Interviewer: The target is a cystatin domain-containing protein from Cloeon dipterum, with this sequence: MSRVVCGGAAPARDASDEVQNVCDQVKPRVEQILGASLTQYRALKYRPQTVAGINYFVKVDTGNGNFLHLRIYKNLKGEVELSGLQEGKTELEEIEYFERHLNFD

The starting binder is a nanobody, numbered sequentially along its chain: QVQLQESGGGLVQAGGSLRLSCAVSGITISEIPMYWYRQAPGKQRELVAIIRKSGKTRYADSAKGRFTISRDNTKNTVYLQMDNLKPEDTAVYYCNAYYSRKNYWGQGTQVTVSS

Backbone model:
């Protein structure tokens, strides 16, 4: 898998402090979509995709066996926005590319 | 410019009530969802209440049955009525809007509930 990068996304990597920071910037938006506060919110794995900026596809552990997959866009100015959210993910389910979601409300 | 300004905080005895207000300028609150958050010392900020564009509301479990979010579209103002207050409600309360892909926050208003 690491020798073949389909769709422009790189292979999955362990989340770093920088990836956690990117996730933290969109946390209020994640909570707004879910309608609940998240007391646990730890990035585990991610895949970057180079665009005009970076797309991050991030697996986030929200506790109690619950996982989210986030799509986060960081533009060339460093501004960050949530562009996709998938609920109901399992621990072993791998983070993959998924299409942006334009309207959550 | 979008601005959110909270008021109505203060010191109140346990069991008492407070009404927080959030005056909003630069956006029309009837067209977007509005939120109340709070942050107690040493704790993460938490979502307390939601009022959606439709007027439908949702509350954190800790607030359900005691807090009521509402809005006055003619004054472009959002409210949080807080009844039966408890010491654990002590926090800075923030009004929040998500508009044009950006979160806007007020400066917060302190609520202190004495035992």
């Amino acid at each position: 898998m690491s020798r073949v990068v389909c769709g422009g996304a790189a292979p999955a990597r362990d989340a770093s402090d920088e990836v956690q920071n990117v996730c933290d910037q969109v946390k209020p938006r994640v909570e707004q979509i879910l309608g609940a506060s998240l007391t646990q919110y730890r990035a585990l794995k991610y895949r970057p995709q180079t665009v005009a900026g970076i797309n991050y596809f991030v697996k986030v552990d929200t506790g109690n066996g619950n996982f989210l997959h986030l799509r986060i866009y960081k533009n060339l100015k460093g501004e960050v926005e949530l562009s996709g959210l998938q609920e109901g993910k399992t621990e072993l389910e791998e983070i993959e590319y998924f299409e942006r979601h334009l309207n959550f409300d | 410019q979008v601005q959110l300004q909270e008021s109505g905080g203060g010191l109140v005895q346990a069991g008492g009530s407070l009404r927080l207000s959030c005056a909003v300028s630069g956006i029309t609150i009837s067209e977007i969802p509005m939120y109340w958050y709070r942050q107690a010392p040493g704790k993460q900020r938490e979502l307390v209440a939601i009022i959606r564009k439709s007027g439908k509301t949702r509350y954190a479990d800790s607030a359900k049955g005691r807090f009521t979010i509402s809005r006055d579209n003619t004054k472009n103002t959002v409210y949080l009525q807080m009844d039966n207050l408890k010491p654990e409600d002590t926090a800075v309360y923030y009004c929040n809007a998500y508009y044009s892909r950006k979160n806007y926050w007020g400066q917060g208003t302190q609520v202190t509930v004495s035992s």

Where do they meet?

Designer: Along a target helix spanning K27 to L34 and the following loop, G35 to T39, with the target's E81 and D105 nearby. All structures and binding outcomes here are computed predictions rather than measurements. Each candidate is compared with the template, meaning the best design so far.

Interviewer: Should I expect Y35V with Y98R to boost binding?

Designer: No, expect a steep decline. In the template, Y35 in CDR1 rests against the target's Q32, and Y98 in CDR3 against its R29. The candidate has no reliable binding pose. Valine shortens one side chain and arginine puts a positive charge near R29, but either mutation could be responsible.

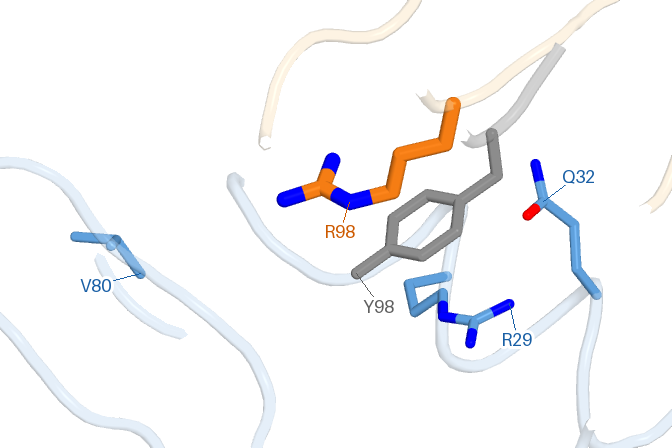
Y98R near the target's R29, Q32 and V80, with the old side chain gray, the new one orange and target residues blue. The close-ups each come from a single predicted structure, whose polar contacts are dashed; the description keeps to bonds found in a majority of the models.

Interviewer: How would you characterise the impact of P33V with Y98M on the bound state?

Designer: It is predicted to be strongly destabilised, with no dependable pose. P33 in CDR1 only grazes the target's D105, while methionine removes the flat ring lying against its R29. Both candidates so far lose Y98, which suggests that ring matters, though neither isolates it.

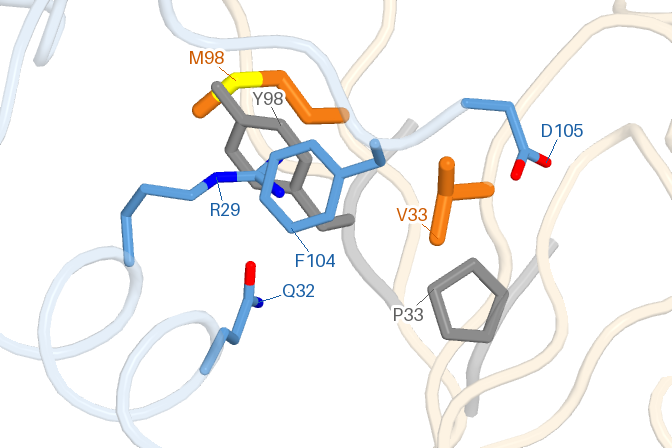
P33V and Y98M with the target's R29, Q32, F104 and D105.

Interviewer: Does K56R favour binding or disfavour it?

Designer: Neither, the prediction suggests. This CDR2 position keeps its positive charge, and neither side chain makes lasting contact with the target. The template keeps K56.

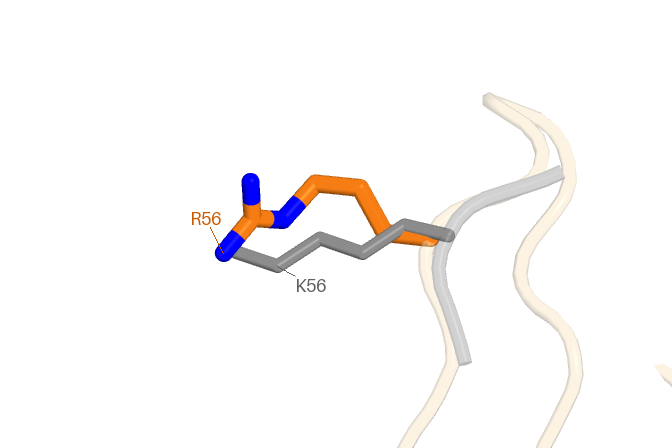
K56R, with no target residue close enough to draw.

Interviewer: Imagine a binder differing from the template only by N103D. How would its affinity compare?

Designer: Its predicted affinity is far lower. N103 in CDR3 hydrogen-bonds to the target's Q32, whereas the candidate finds no convincing pose. Aspartate is similar in size but charged and unable to donate that kind of bond, so the cost may come from burying a poorly partnered charge.

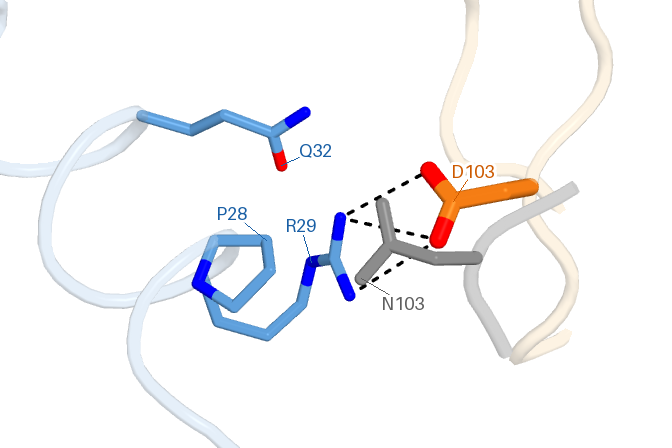
N103D beside the target's P28, R29 and Q32.

Interviewer: Assuming the P33D candidate were built, would it beat the template?

Designer: Yes, it is predicted to, and it becomes the template. Proline brushes the target's D105, while aspartate has no steady target contact. The gains appear in CDR2: the binder's R52 and R58 form salt bridges with D105, and R52 hydrogen-bonds to the target's Q32 backbone. Replacing the rigid proline may let neighbouring loops settle differently.

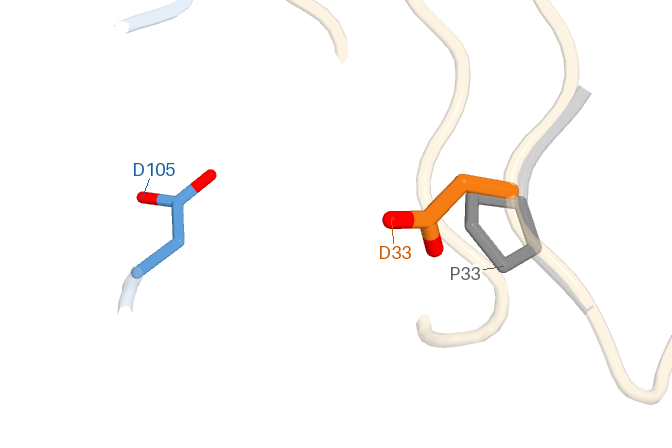
P33D and the target's D105.

Interviewer: What's the effect of R52K on binding?

Designer: Neutral, as modelled. Lysine loses arginine's contacts with the target's Q32 backbone and D105. The binder's R58 also loses its salt bridge, and its D33 now lies near the like-charged D105. The contacts don't explain the tie, but those bridges look dispensable. R52 stays.

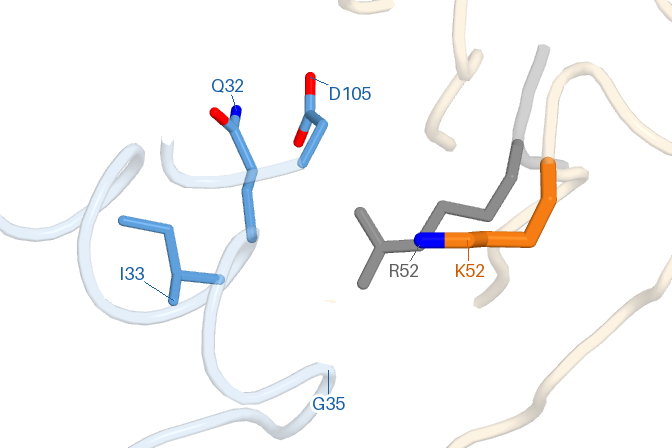
R52K with the target's Q32, I33, G35 and D105.

Interviewer: Should I expect R52N with R58A to boost binding?

Designer: No, expect a sharp drop, with no trustworthy pose. Both arginines pair with the target's D105 in the template, and both replacements are short and neutral. R52K retains the positive charges, so charge or reach may matter here even without fixed bridges. The individual costs are unknown.

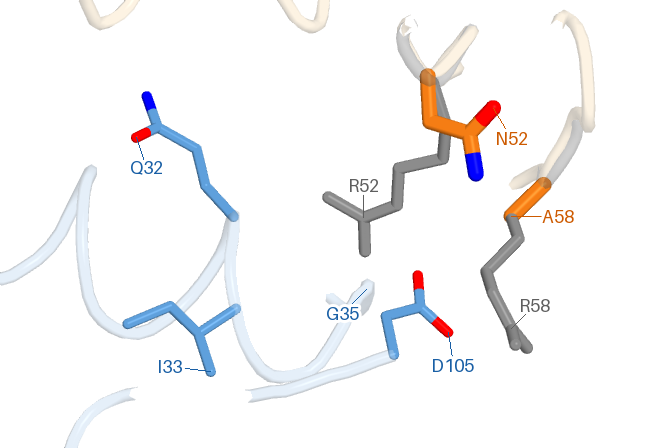
R52N and R58A laid onto the template's pose, near the target's Q32, I33, G35 and D105.

Interviewer: How does Y35L with R52I affect the bound state?

Designer: It is greatly destabilised in the prediction, leaving the pose unresolved. Leucine replaces the ring against the target's Q32, and isoleucine can form neither arginine's backbone hydrogen bond nor its bridge to the target's D105. Two purely hydrophobic groups may suit this polar surface poorly, but I can't separate their effects.

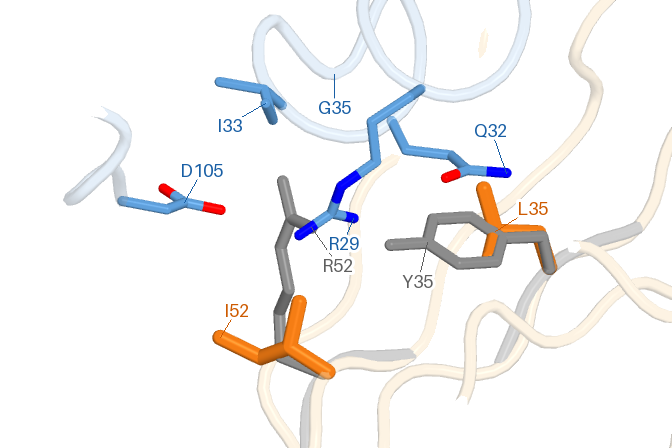
Y35L and R52I laid onto the template's pose, with the target's R29, Q32, I33, G35 and D105.

Interviewer: Does Y35W favour binding or disfavour it?

Designer: It strongly disfavours predicted binding. Tyrosine fits against the target's Q32, but with tryptophan no credible pose emerges. Both are aromatic, so the larger double ring may be too bulky here.

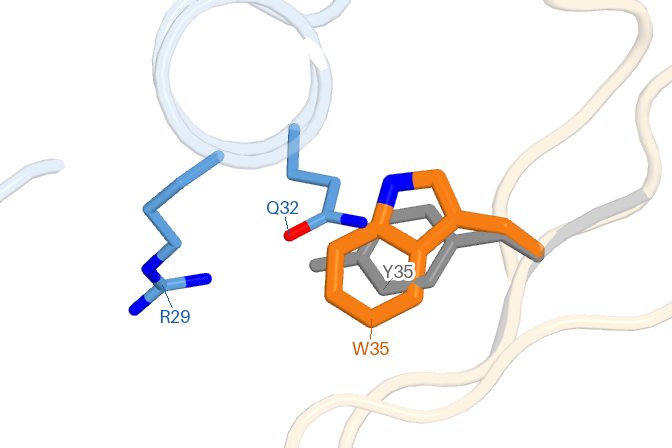
Y35W laid onto the template's pose, beside the target's R29 and Q32.

Interviewer: Imagine changing the template only by K102R. How would affinity compare?

Designer: Predicted affinity is higher, and R102 is carried forward. Neither residue at this CDR3 position touches the target consistently, and the only contact change is that the binder's L47 stops resting on the target's G35. That doesn't explain the gain, though an effect on loop shape is possible.

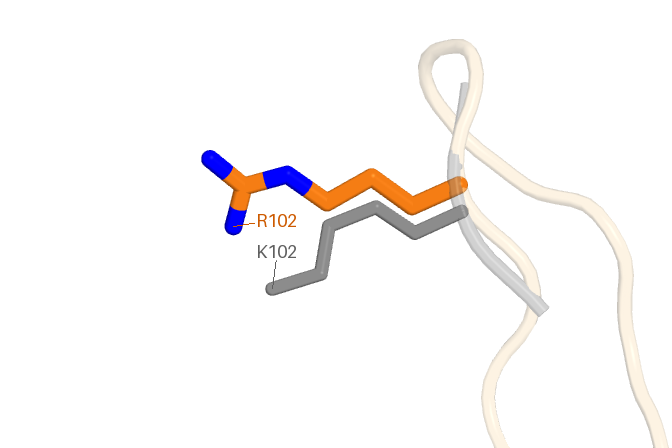
K102R, with no target residue near enough to show.

Interviewer: If built, would a candidate with D33G and N103Q beat the template?

Designer: Most likely, yes, by the prediction, and both mutations enter the template. Position 33 still has no steady target contact. The longer Q103 keeps the hydrogen bond to the target's Q32 and also reaches its P28, while the binder's framework Y37 gains a hydrogen bond to Q32. That fuller grip on the helix could explain it, but glycine may contribute too.

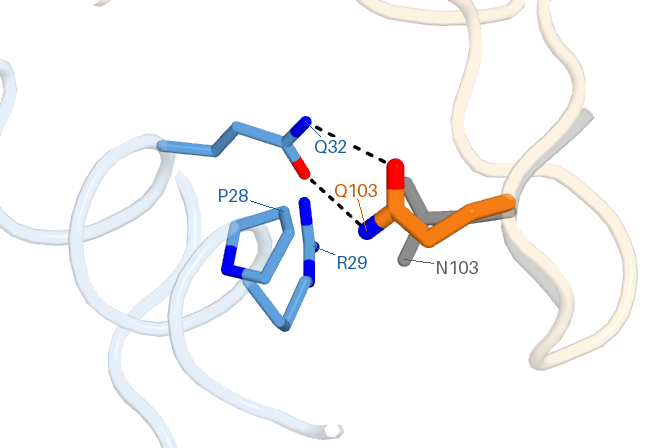
N103Q with the target's P28, R29 and Q32.

Interviewer: What does Y35Q do to binding?

Designer: The predicted effect is negative. Glutamine still lies against the target's Q32, but the binder's framework L47 loses its backbone hydrogen bond to the target's S37. Perhaps the flexible side chain seats the helix less well. Y35 stays.

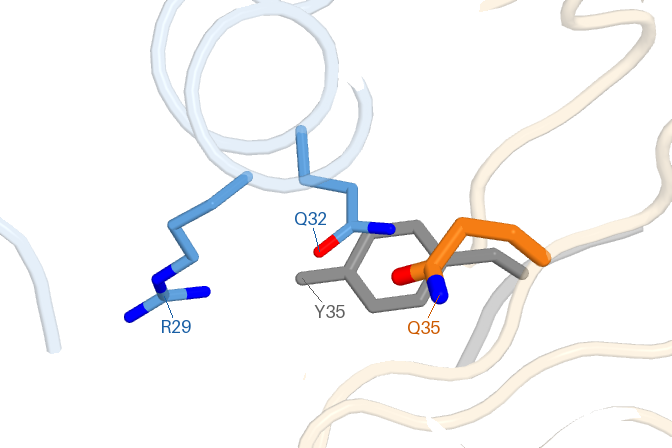
Y35Q beside the target's R29 and Q32.

Interviewer: Should I expect Y35W to boost binding on the current template?

Designer: No, expect a large decline. Tryptophan does contact the target's Q32, as tyrosine does, but the binder's Y37 loses its hydrogen bonds to the target's E31 and Q32. The binder's L47 also trades contact with E31 for the target's G35. The bigger ring seems to push the framework out of register with the helix.

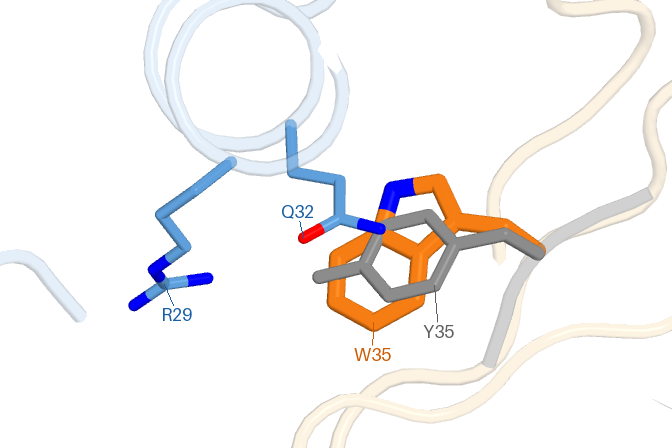
Y35W with the target's R29 and Q32.

Interviewer: How would you characterise the impact of Y35L with Q103M on the bound state?

Designer: The modelled bound state is severely destabilised, with no reliable pose. Both original residues meet the target's Q32, and Q103 also touches its P28. The replacements remove two polar groups around Q32 at once. Y35L features in both this setback and an earlier one, but never alone, so its share is uncertain.

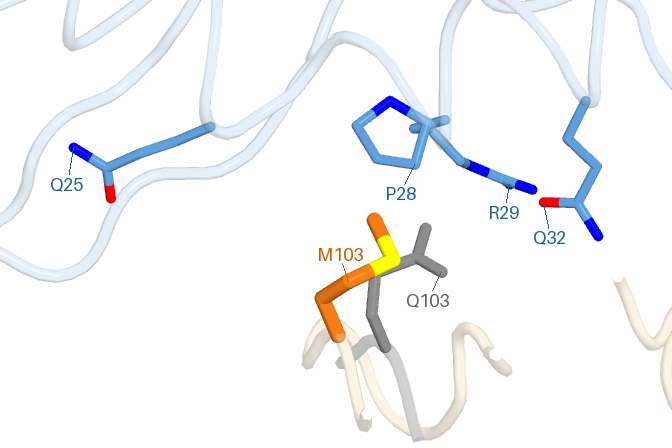
Q103M near the target's Q25, P28, R29 and Q32.

Interviewer: Does Y35H favour binding or disfavour it?

Designer: Neither, it seems from the prediction, so the template stands. The smaller polar ring keeps contact with the target's Q32, and the binder's I50 now touches Q32 too, perhaps compensating. The binder's L47 loses its bond to the target's S37, so that loss alone can't account for the Y35Q decline.

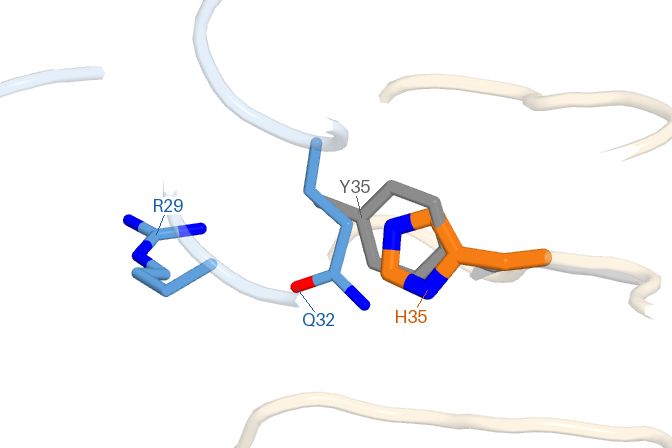
Y35H next to the target's R29 and Q32.

Interviewer: Picture the template with just S54N. How would its affinity compare?

Designer: Predicted affinity is roughly unchanged. One small polar residue replaces another in CDR2, and neither engages the target steadily. S54 is retained.

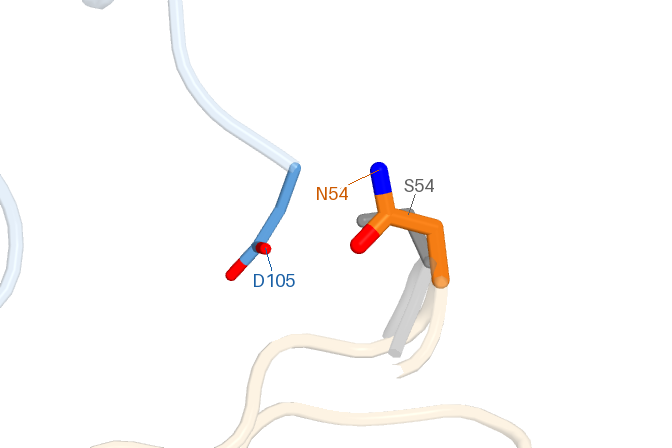
S54N and the target's D105.

Interviewer: Assuming the Q103L candidate were built, would it beat the template?

Designer: Probably not; they are predicted to be even, and Q103 stays. Leucine gives up the hydrogen bond to the target's Q32 but keeps contact with its P28, which the binder's Y37 now packs against too. Nonpolar contact with proline may repay the lost bond. This suggests N103D suffers from its charge more than from a missing hydrogen bond.

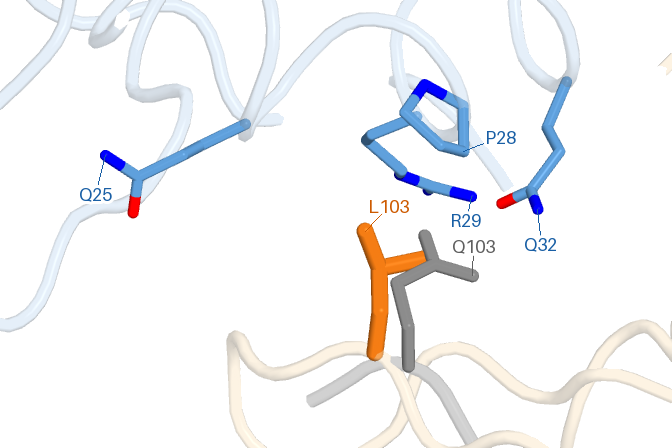
Q103L with the target's Q25, P28, R29 and Q32.

Interviewer: What's the effect of I50V?

Designer: Negative, as computed, so I50 stays. This CDR2 isoleucine covers the target's G35, which valine, one carbon smaller, hardly reaches. The binder's L47 picks up contact with G35, but its Y37 loses the hydrogen bond to the target's Q32. Glycine has no side chain, so the binder probably has to supply the bulk.

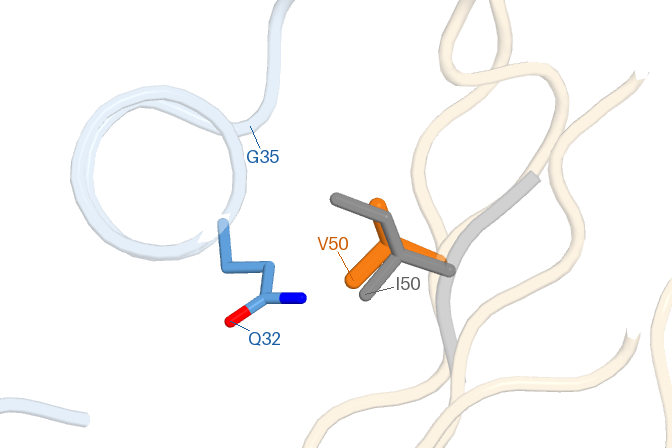
I50V near the target's Q32 and G35.

Interviewer: Should I expect Y35T to boost binding?

Designer: No, expect about the same. Threonine only skims the target's Q32, but the binder's I50 switches from the target's G35 to Q32, possibly filling in for tyrosine. A ring therefore seems not to be essential at position 35. The template is unchanged.

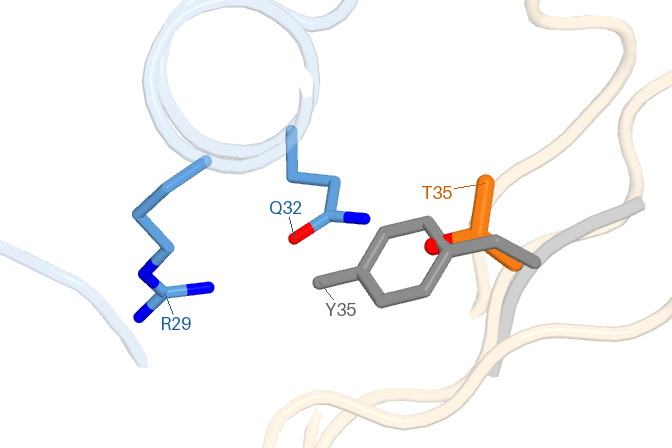
Y35T beside the target's R29 and Q32.

Interviewer: Which design comes out best overall?

Designer: The one carrying P33G, K102R and N103Q. It is predicted to bind far better than the start, with a confidently modelled interface: QVQLQESGGGLVQAGGSLRLSCAVSGITISEIGMYWYRQAPGKQRELVAIIRKSGKTRYADSAKGRFTISRDNTKNTVYLQMDNLKPEDTAVYYCNAYYSRRQYWGQGTQVTVSS

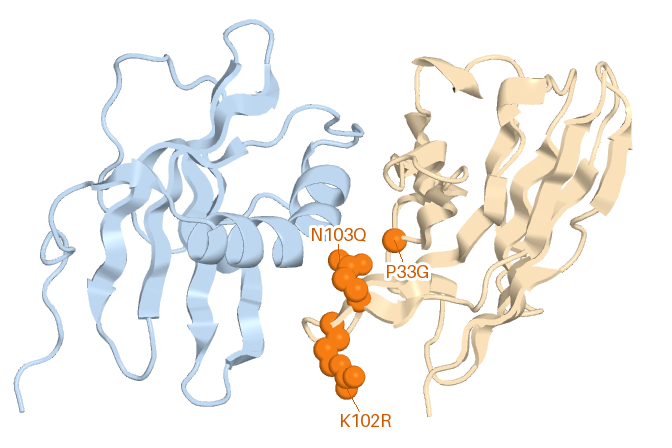
The whole final complex, with the target pale blue, the binder pale orange and side chains that differ from the start as orange spheres.

Interviewer: What does this target want from a binder?

Designer: The predictions favour a close fit around its helix, centred on Q32. The binder's Y35 packs there, while Y37, N96 and Q103 hydrogen-bond to its side chain and R52 to its backbone. The binder's Q103 and W105 cover the target's P28, Y98 lies against R29, and R101 pairs with E81. Along the target's loop, the binder's I50 and R58 cover G35, and L47 bonds to S37. Several of these binder residues are never varied, so their importance rests on contacts alone.

At binder position 35, the predictions favour tyrosine, with histidine or threonine about equal. Position 103 suits an uncharged side chain that reaches the target's P28, such as glutamine or leucine, and position 50 prefers isoleucine's bulk. Arginine or lysine serves at 52. Arginine at 102 and replacing proline at 33 with aspartate both help without direct contact, and glycine at 33 features in the best design.

They disfavour tryptophan or glutamine at 35, aspartate at 103 and valine at 50. Replacing Y98, putting leucine or valine at 35, or removing the positive charge at 52 also looks risky, although that evidence comes only from paired mutations.